Minibinder designs against a putative nickel-responsive regulator

Target, a putative nickel-responsive regulator: MKSGSFGRRPGGIVKKRQTTSNSRGIVQRFGVSMEPALLRRFDALIARKGYATRSEALRDMVRAALAEEALTDERAEVVVTIVLVYDHHLRNLTARLTQHQHDALDLITATLHVHLDEHRCLEVLVARGRYGRVRRFADSLISMKGVQHGDVMVTTLG

Starting binder: ELSLAERIVILLIESLLRNYPFNSIEIDEEEDDSDGSRGILDLEFESDKGIVDVRIFSSPSSSLRERILDLVEAYRRRRQ

Predicted structure:
Amino acid sequence: MKSGSFGRRPGGIVKKRQTTSNSRGIVQRFGVSMEPALLRRFDALIARKGYATRSEALRDMVRAALAEEALTDERAEVVVTIVLVYDHHLRNLTARLTQHQHDALDLITATLHVHLDEHRCLEVLVARGRYGRVRRFADSLISMKGVQHGDVMVTTLG
Amino acid sequence: ELSLAERIVILLIESLLRNYPFNSIEIDEEEDDSDGSRGILDLEFESDKGIVDVRIFSSPSSSLRERILDLVEAYRRRRQ
């Protein structure tokens, strides 16, 4: 069917997989599922940025994220501001937030807590320390189930 | 001198005081019983629209606590 010759390969080159013919470069494909409204917003964003395809935009976004991660020094001293909006009636969430803050008190400079309405609280935390630890702390708060909005702003002094 | 994190905290407090007519501000401080590594300053800002709770952690050598107390005192003087 395809090639009749077997066992021939460019010598010494294949340490990692490498295709030798008709490959359109070394490109692998995967599928992505998104809610329709999110996808519409994504398409509008990338058109505004001048991308011709979703794939082109995704590759650039992935490259930028990887470059940023590779440049981030886990030991660099940073300041972060963490903003959380959550339902304070979820007692399991409240207990977990309190425990996480207690486990990281040496990172926290201040917290501000506001009752927005009957169901929601705004929490703002100002924290500082080594990037790796501070980032894991912030991410652990933001990713908790029941946090309706979470964001972090990272500031460095140079 | 205040660190960047501490300066951000000062700005947050100043913004609260500038933008809300608080009825009262209660201040609680925890005394250093043993190692003295961190002080805690708790503030409760009460207004007709609700309560804002602020908790501040400071080292004994930081001027953050003093700056915040000065801000609250100046605010109280303007509101008397």
């Amino acid at each position: 069917m395809k090639s009749g010759s077997f066992g021939r390969r460019p010598g010494g080159i294949v340490k990692k997989r490498q295709t030798t013919s008709n490959s359109r470069g070394i490109v692998q494909r995967f599928g992505v599922s998104m809610e329709p409204a999110l996808l519409r917003r994504f398409d509008a964003l990338i058109a505004r940025k001048g991308y011709a395809t979703r794939s082109e935009a995704l590759r650039d976004m992935v490259r930028a994220a990887l470059a940023e991660e590779a440049l981030t020094d886990e030991r660099a001293e940073v300041v972060v501001t963490i903003v959380l909006v959550y339902d304070h009636h979820l007692r399991n969430l409240t207990a977990r937030l309190t425990q996480h803050q207690h486990d990281a008190l040496d990172l926290i400079t201040a917290t501000l807590h506001v009752h927005l309405d009957e169901h929601r609280c705004l929490e703002v935390l100002v924290a500082r320390g080594r990037y790796g630890r501070v980032r894991r702390f912030a991410d652990s708060l933001i990713s908790m189930k029941g946090v309706q909005h979470g964001d972090v702003m990272v500031t460095t002094l140079g | 001198e205040l660190s960047l994190a501490e300066r951000i905290v000062i700005l947050l407090i100043e913004s609260l005081l500038r933008n809300y007519p608080f009825n009262s501000i209660e201040i609680d401080e925890e005394e250093d019983d043993s190692d003295g590594s961190r002080g805690i300053l708790d503030l409760e800002f009460e207004s007709d629209k609700g309560i804002v709770d602020v908790r501040i952690f400071s080292s004994p050598s930081s001027s953050l606590r003093e700056r915040i107390l000065d801000l609250v005192e100046a605010y109280r003087r303007r509101r008397q």

Every structure and every effect on binding described here was predicted by computation, and none was measured.

The first design combined V9→L, D53→E and F57→W, and was predicted to bind much worse than its parent, the starting binder. In the first helix, V9 had touched target T109, A110 and V126, whereas leucine reached only A110. On the third strand, E53 kept the backbone hydrogen bond to target H113, and W57 kept the phenylalanine's contacts while adding target A110. Binder I8 lost target V126, so the larger side chains may have pushed the helix out of place.

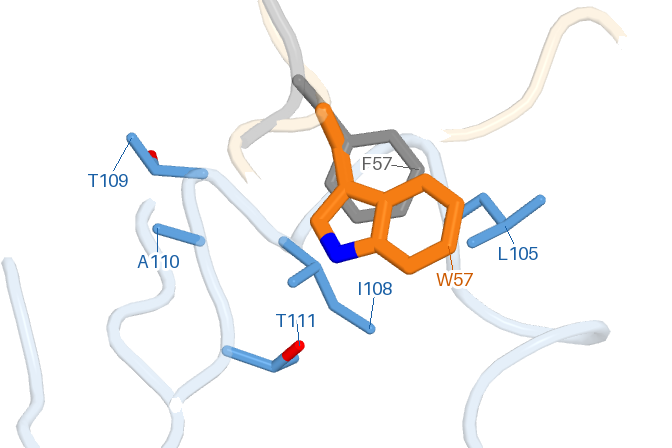
F57→W beside target L105, I108, T109, A110 and T111, with the old side chain gray, the new one orange and the target's residues blue. In every panel, a dashed line is a polar contact in that particular model; the text goes by what most predictions agree on, which may be fewer bonds.

With L4→V, A5→Y and F57→Q, the binder was far less likely to bind, by the model. No reliable bound structure emerged. In the parent, helix residues L4 and A5 both lay against target V79, and F57 covered target L105, I108 and T109. Tyrosine may have been too large for the alanine's space, and glutamine too polar to replace the ring.

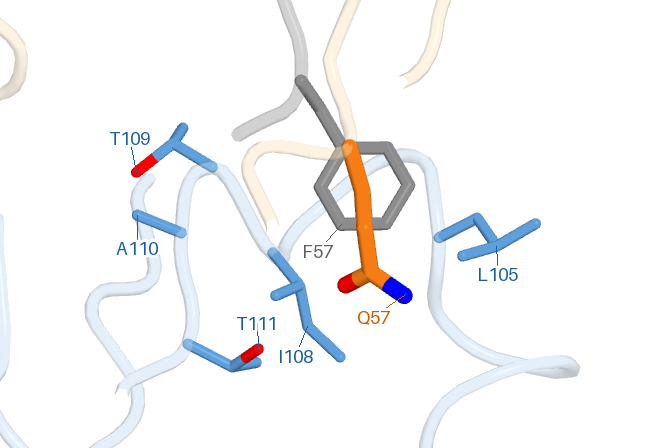
F57→Q with target L105, I108, T109, A110 and T111.

L4→M, L16→Y and R55→D together were predicted to impair binding severely. Methionine kept target V79 but gave up the leucine's contacts with T155 and L157. Further along the helix, Y16 settled on target L112 and V114, where leucine had only grazed L112. D55 preserved the strand's backbone bond to target T111, but binder R38 lost its hydrogen bonds to the target backbone. The tyrosine's extra packing apparently did not offset the losses.

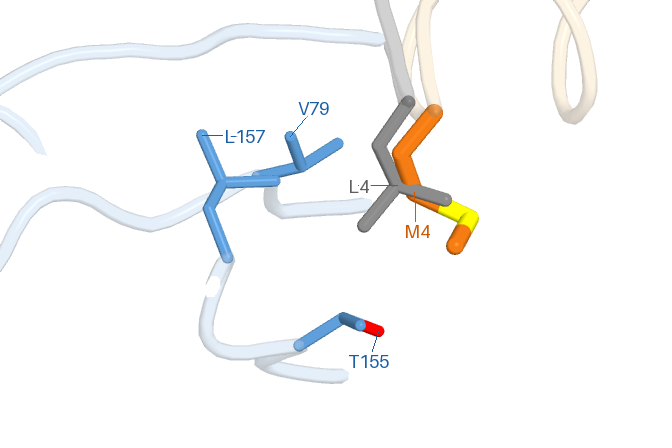
L4→M near target V79, T155 and L157.

Pairing I8→F with R38→N was computed to be highly unfavorable. I8 had rested on target V126, and the ring lay against V79 and T155 instead. From its loop, R38 had hydrogen bonded to the backbone of target L105 and I108, while asparagine made no lasting contact, probably because it was too short.

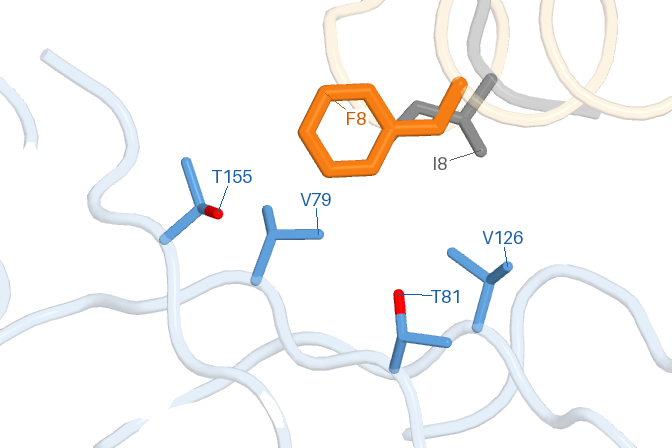
I8→F among target V79, T81, V126 and T155.

The swaps I8→T, V9→M and I56→Y were predicted to destabilize the complex greatly. The model could not place this binder with confidence. I8 and V9 had shared target V126, and I56 on the third strand had only brushed target T109 and A110. A polar threonine beside two bulkier replacements plausibly spoiled that greasy fit.

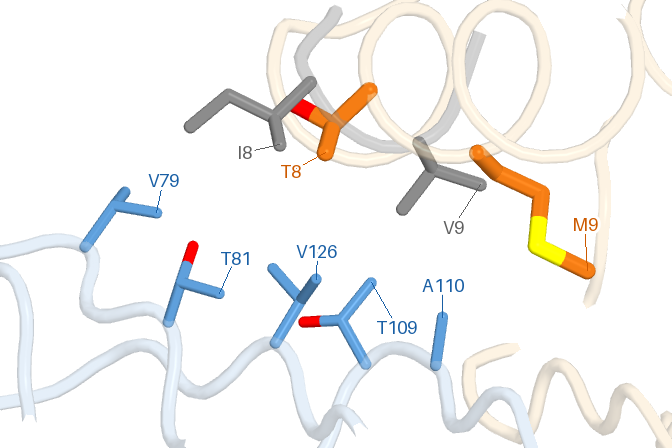
V9→M and I8→T with target V79, T81, T109, A110 and V126.

A design carrying V52→L and D53→Y on the third strand was predicted to bind worse. Valine had spanned target L112 and V114, but leucine met only L112. Tyrosine kept the backbone bond to target H113 and added packing against it, while binder I8 lost target V126. A β-branched valine may suit this strand position better than leucine.

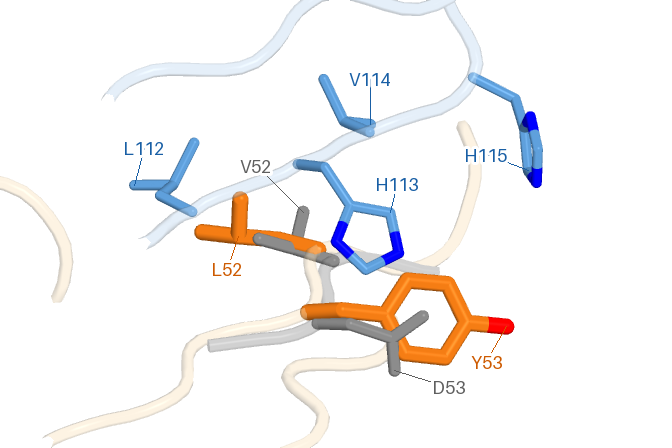
D53→Y and V52→L along target L112, H113, V114 and H115.

By the model, V9→M with F57→Q made the binder much less likely to bind. Again there was no trustworthy bound structure. Both swaps altered nonpolar residues that had touched target T109, one from the helix and one from the strand, so they may have weakened the same patch from both sides.

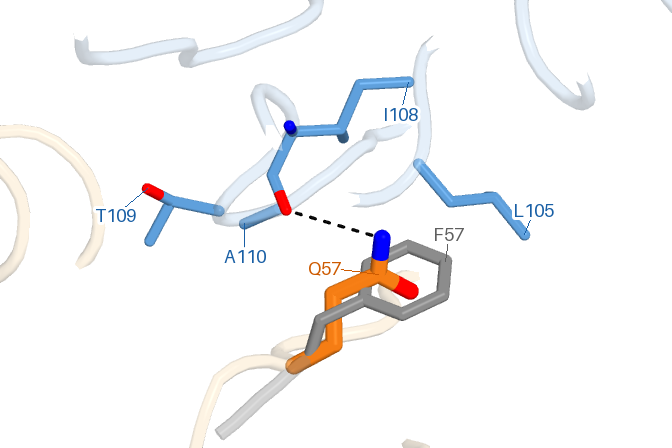
F57→Q beside target L105, I108, T109 and A110.

Next came R38→Q, V52→A and L64→A, which were computed to be unfavorable. Glutamine, like asparagine, failed to reproduce the arginine's bonds to target L105 and I108. A52 held target V114 but lost L112, and shortening L64 in the second helix removed a faint contact with target T109. Binder V9 also slipped off T109, suggesting a generally looser interface.

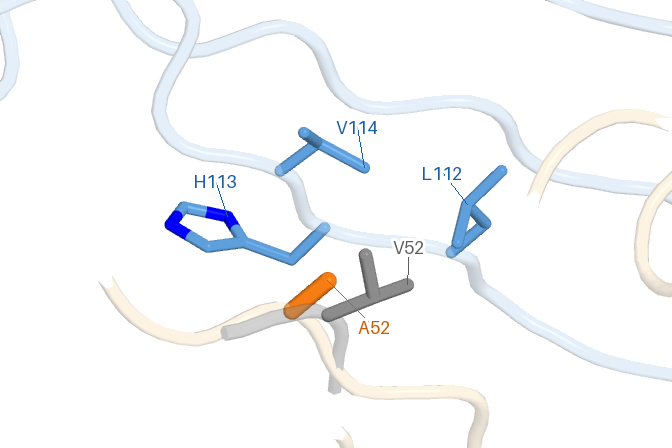
V52→A with target L112, H113 and V114.

I8→K together with F57→Q was predicted to impair binding drastically. The binder had no dependable placement on the target. Lysine brought a charge to the position that had faced target V126, and glutamine an amide to the one facing L105 and I108. Either would probably be costly to bury against those hydrocarbon side chains.

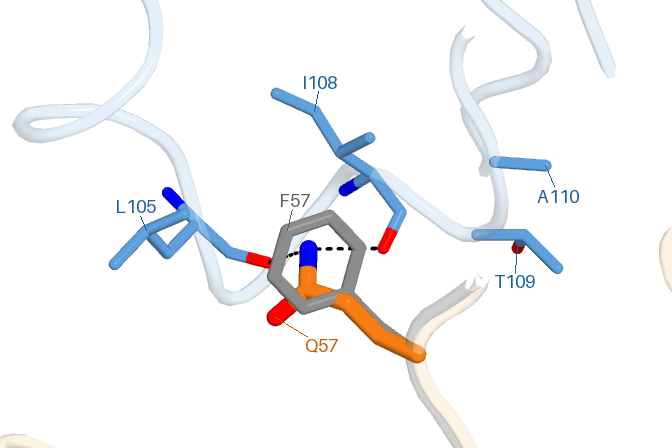
F57→Q near target L105, I108, T109 and A110.

The combination of L16→F, R38→Y and F57→L was predicted to destabilize the complex. F16 lost the leucine's light touch on target L112. Y38 packed against target D106 and hydrogen bonded to its backbone, replacing the arginine's bonds. L57 retained the backbone bond to target T109, but its side chain covered only I108, so leucine seemed an incomplete substitute for the ring.

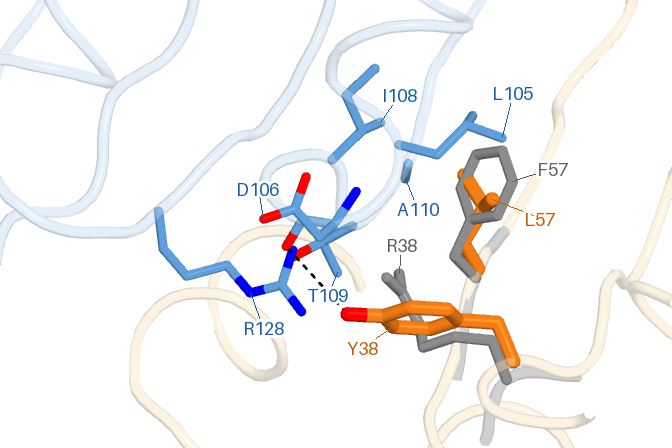
F57→L and R38→Y with target L105, D106, I108, T109, A110 and R128.

With L4→V, D33→L and S63→P, the design was predicted to bind better. All three swaps were carried forward into a new parent. Valine kept target V79 and L157 and gave up T155. Neither position 33, in a loop, nor 63, at the start of the second helix, held a steady target contact before or after, so the contacts did not explain the gain. The result did suggest that L4→V had not been the main problem when combined with A5→Y and F57→Q.

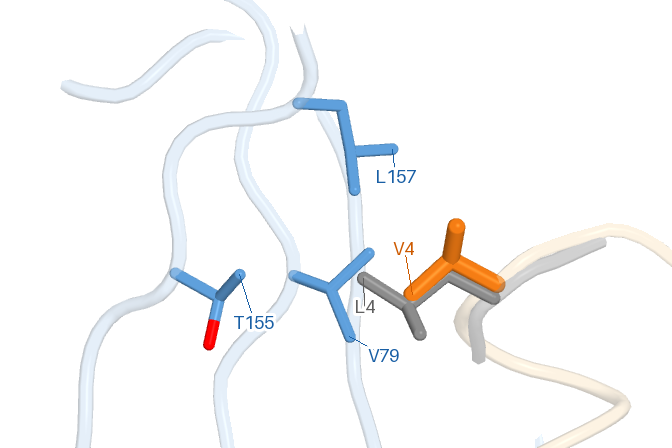
L4→V beside target V79, T155 and L157.

On this parent, A5→W and F57→V were computed to be strongly unfavorable. No convincing complex formed in the model. A5 had fitted against target V79, T109 and R128, a space probably too tight for tryptophan, as for tyrosine. Valine, though hydrophobic, may have been too small to cover the ring's patch on target L105 and I108.

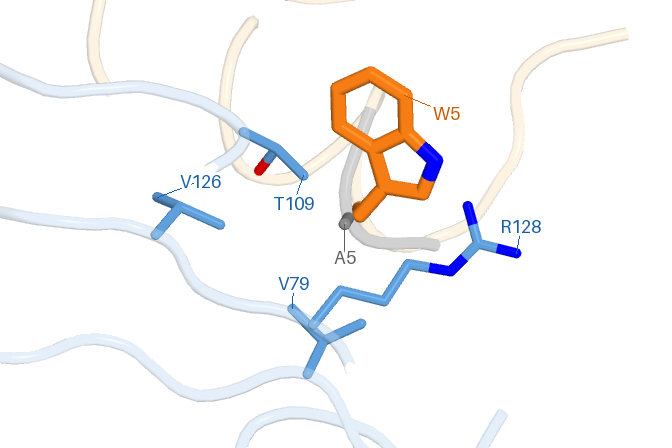
A5→W among target V79, T109, V126 and R128.

A5→K plus V52→S was predicted to bind far worse. Lysine kept the alanine's partners but placed a positive charge near target R128, where repulsion would be expected. Serine still touched target V114, as valine had. Binder L12 gained target V124, but V4 lost target V79 and I8 lost target V126, consistent with a longer side chain at 5 displacing the helix.

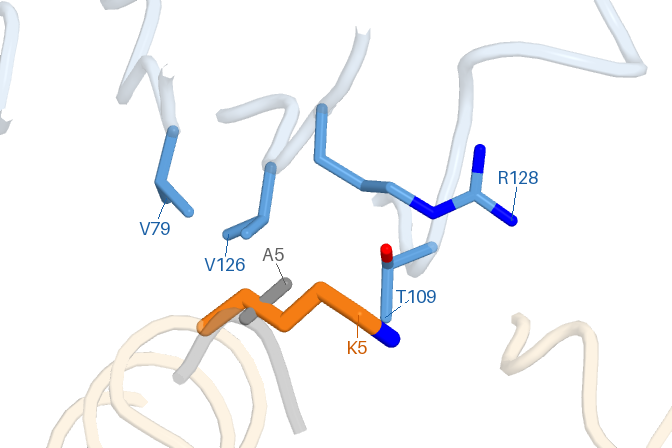
A5→K with target V79, T109, V126 and R128.

The helix swaps V4→F and L12→E left the binder less likely to bind, by the model. Phenylalanine kept target V79 and L157 and regained T155. Glutamate lost the leucine's marginal contact with target V126. A carboxylate near that nonpolar surface may have been the cost, although the ring could also have contributed.

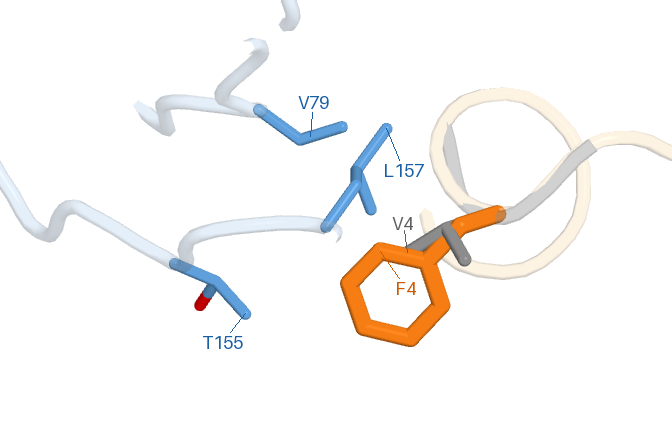
V4→F near target V79, T155 and L157.

Introducing I8→R, R55→K and L64→K was predicted to destabilize the complex severely. Arginine traded the isoleucine's packing on target V126 for hydrogen bonds to T81 and T155. K55 kept the backbone bond to target T111, K64 still only skimmed target T109, and binder L12 gained target L112. The new polar bonds probably did not repay the cost of a charge at a hydrophobic position.

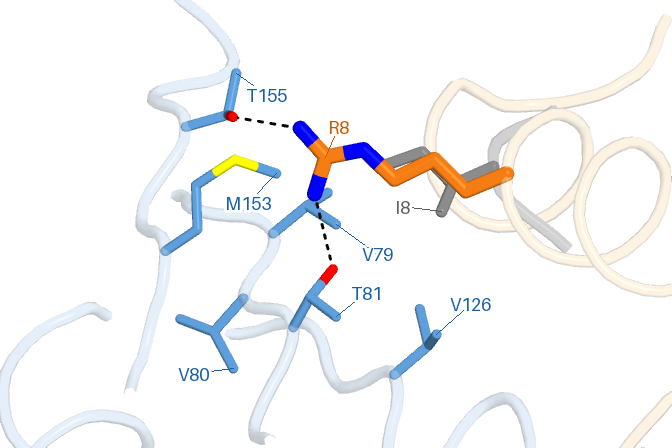
I8→R with target V79, T81, V126, M153 and T155.

G50→V and V54→A were predicted to improve binding. Both were kept. In the loop before the third strand, glycine had made no lasting contact, and valine lightly touched target V114 and H115. Alanine reduced the packing of position 54 on target L112 to a light touch on T111 and L112. Meanwhile, binder I51 gained a backbone hydrogen bond and packing with target H115, extending the strand pairing. Valine may have steadied the strand's start, or alanine may have let it sit closer, but the two were never tested separately.

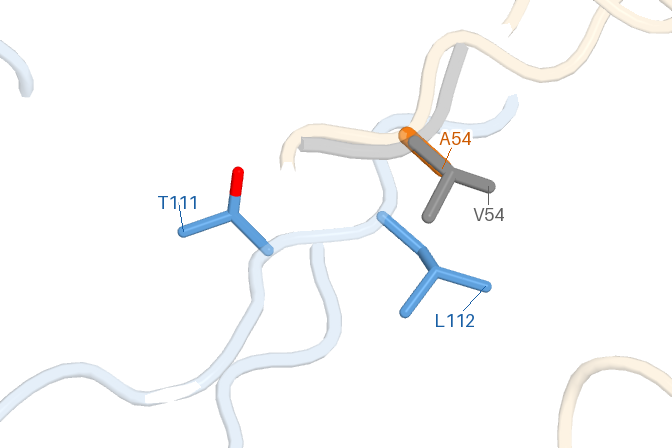
V54→A beside target T111 and L112.

That design was the best overall, with a confidently modelled interface. It differed from the start by L4→V, D33→L, G50→V, V54→A and S63→P.

Final binder: ELSVAERIVILLIESLLRNYPFNSIEIDEEEDLSDGSRGILDLEFESDKVIVDARIFSSPSSPLRERILDLVEAYRRRRQ

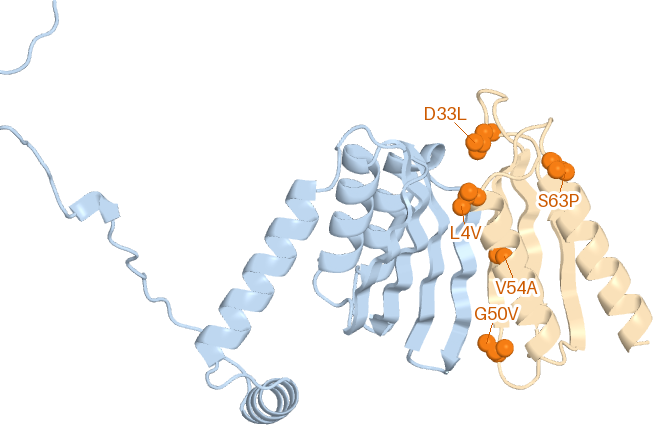
The whole final complex, with the target pale blue, the binder pale orange and the side chains that differ from the start as orange spheres.

Since every design combined swaps, the preferences at single positions remain inferences. The predictions favor a binder strand paired along the target's exposed strand edge, with backbone bonds from I51, D53, R55 and F57 to target H115, H113, T111 and T109, respectively. D53 also hydrogen bonded to target H115 in the best design. They favor phenylalanine at 57 over target L105 and I108, valine at 52 against target V114, and valine at 50 combined with alanine at 54. At 38 they favor arginine, which reached the backbone of target L105 and I108 despite lying near the like charge of target R128.

On the first helix, the predictions favor compact nonpolar side chains: valine at 4 against target V79 and L157, alanine at 5 against V79, T109 and R128, isoleucine at 8 on V126, and valine at 9 on A110 and V126. They argue against extra bulk at 5 or 9, polar or aromatic residues at 8, positive charge at 5, negative charge at 12, and any of the tested replacements for F57 or R38. New contacts that came at the expense of this helix packing did not improve predicted binding.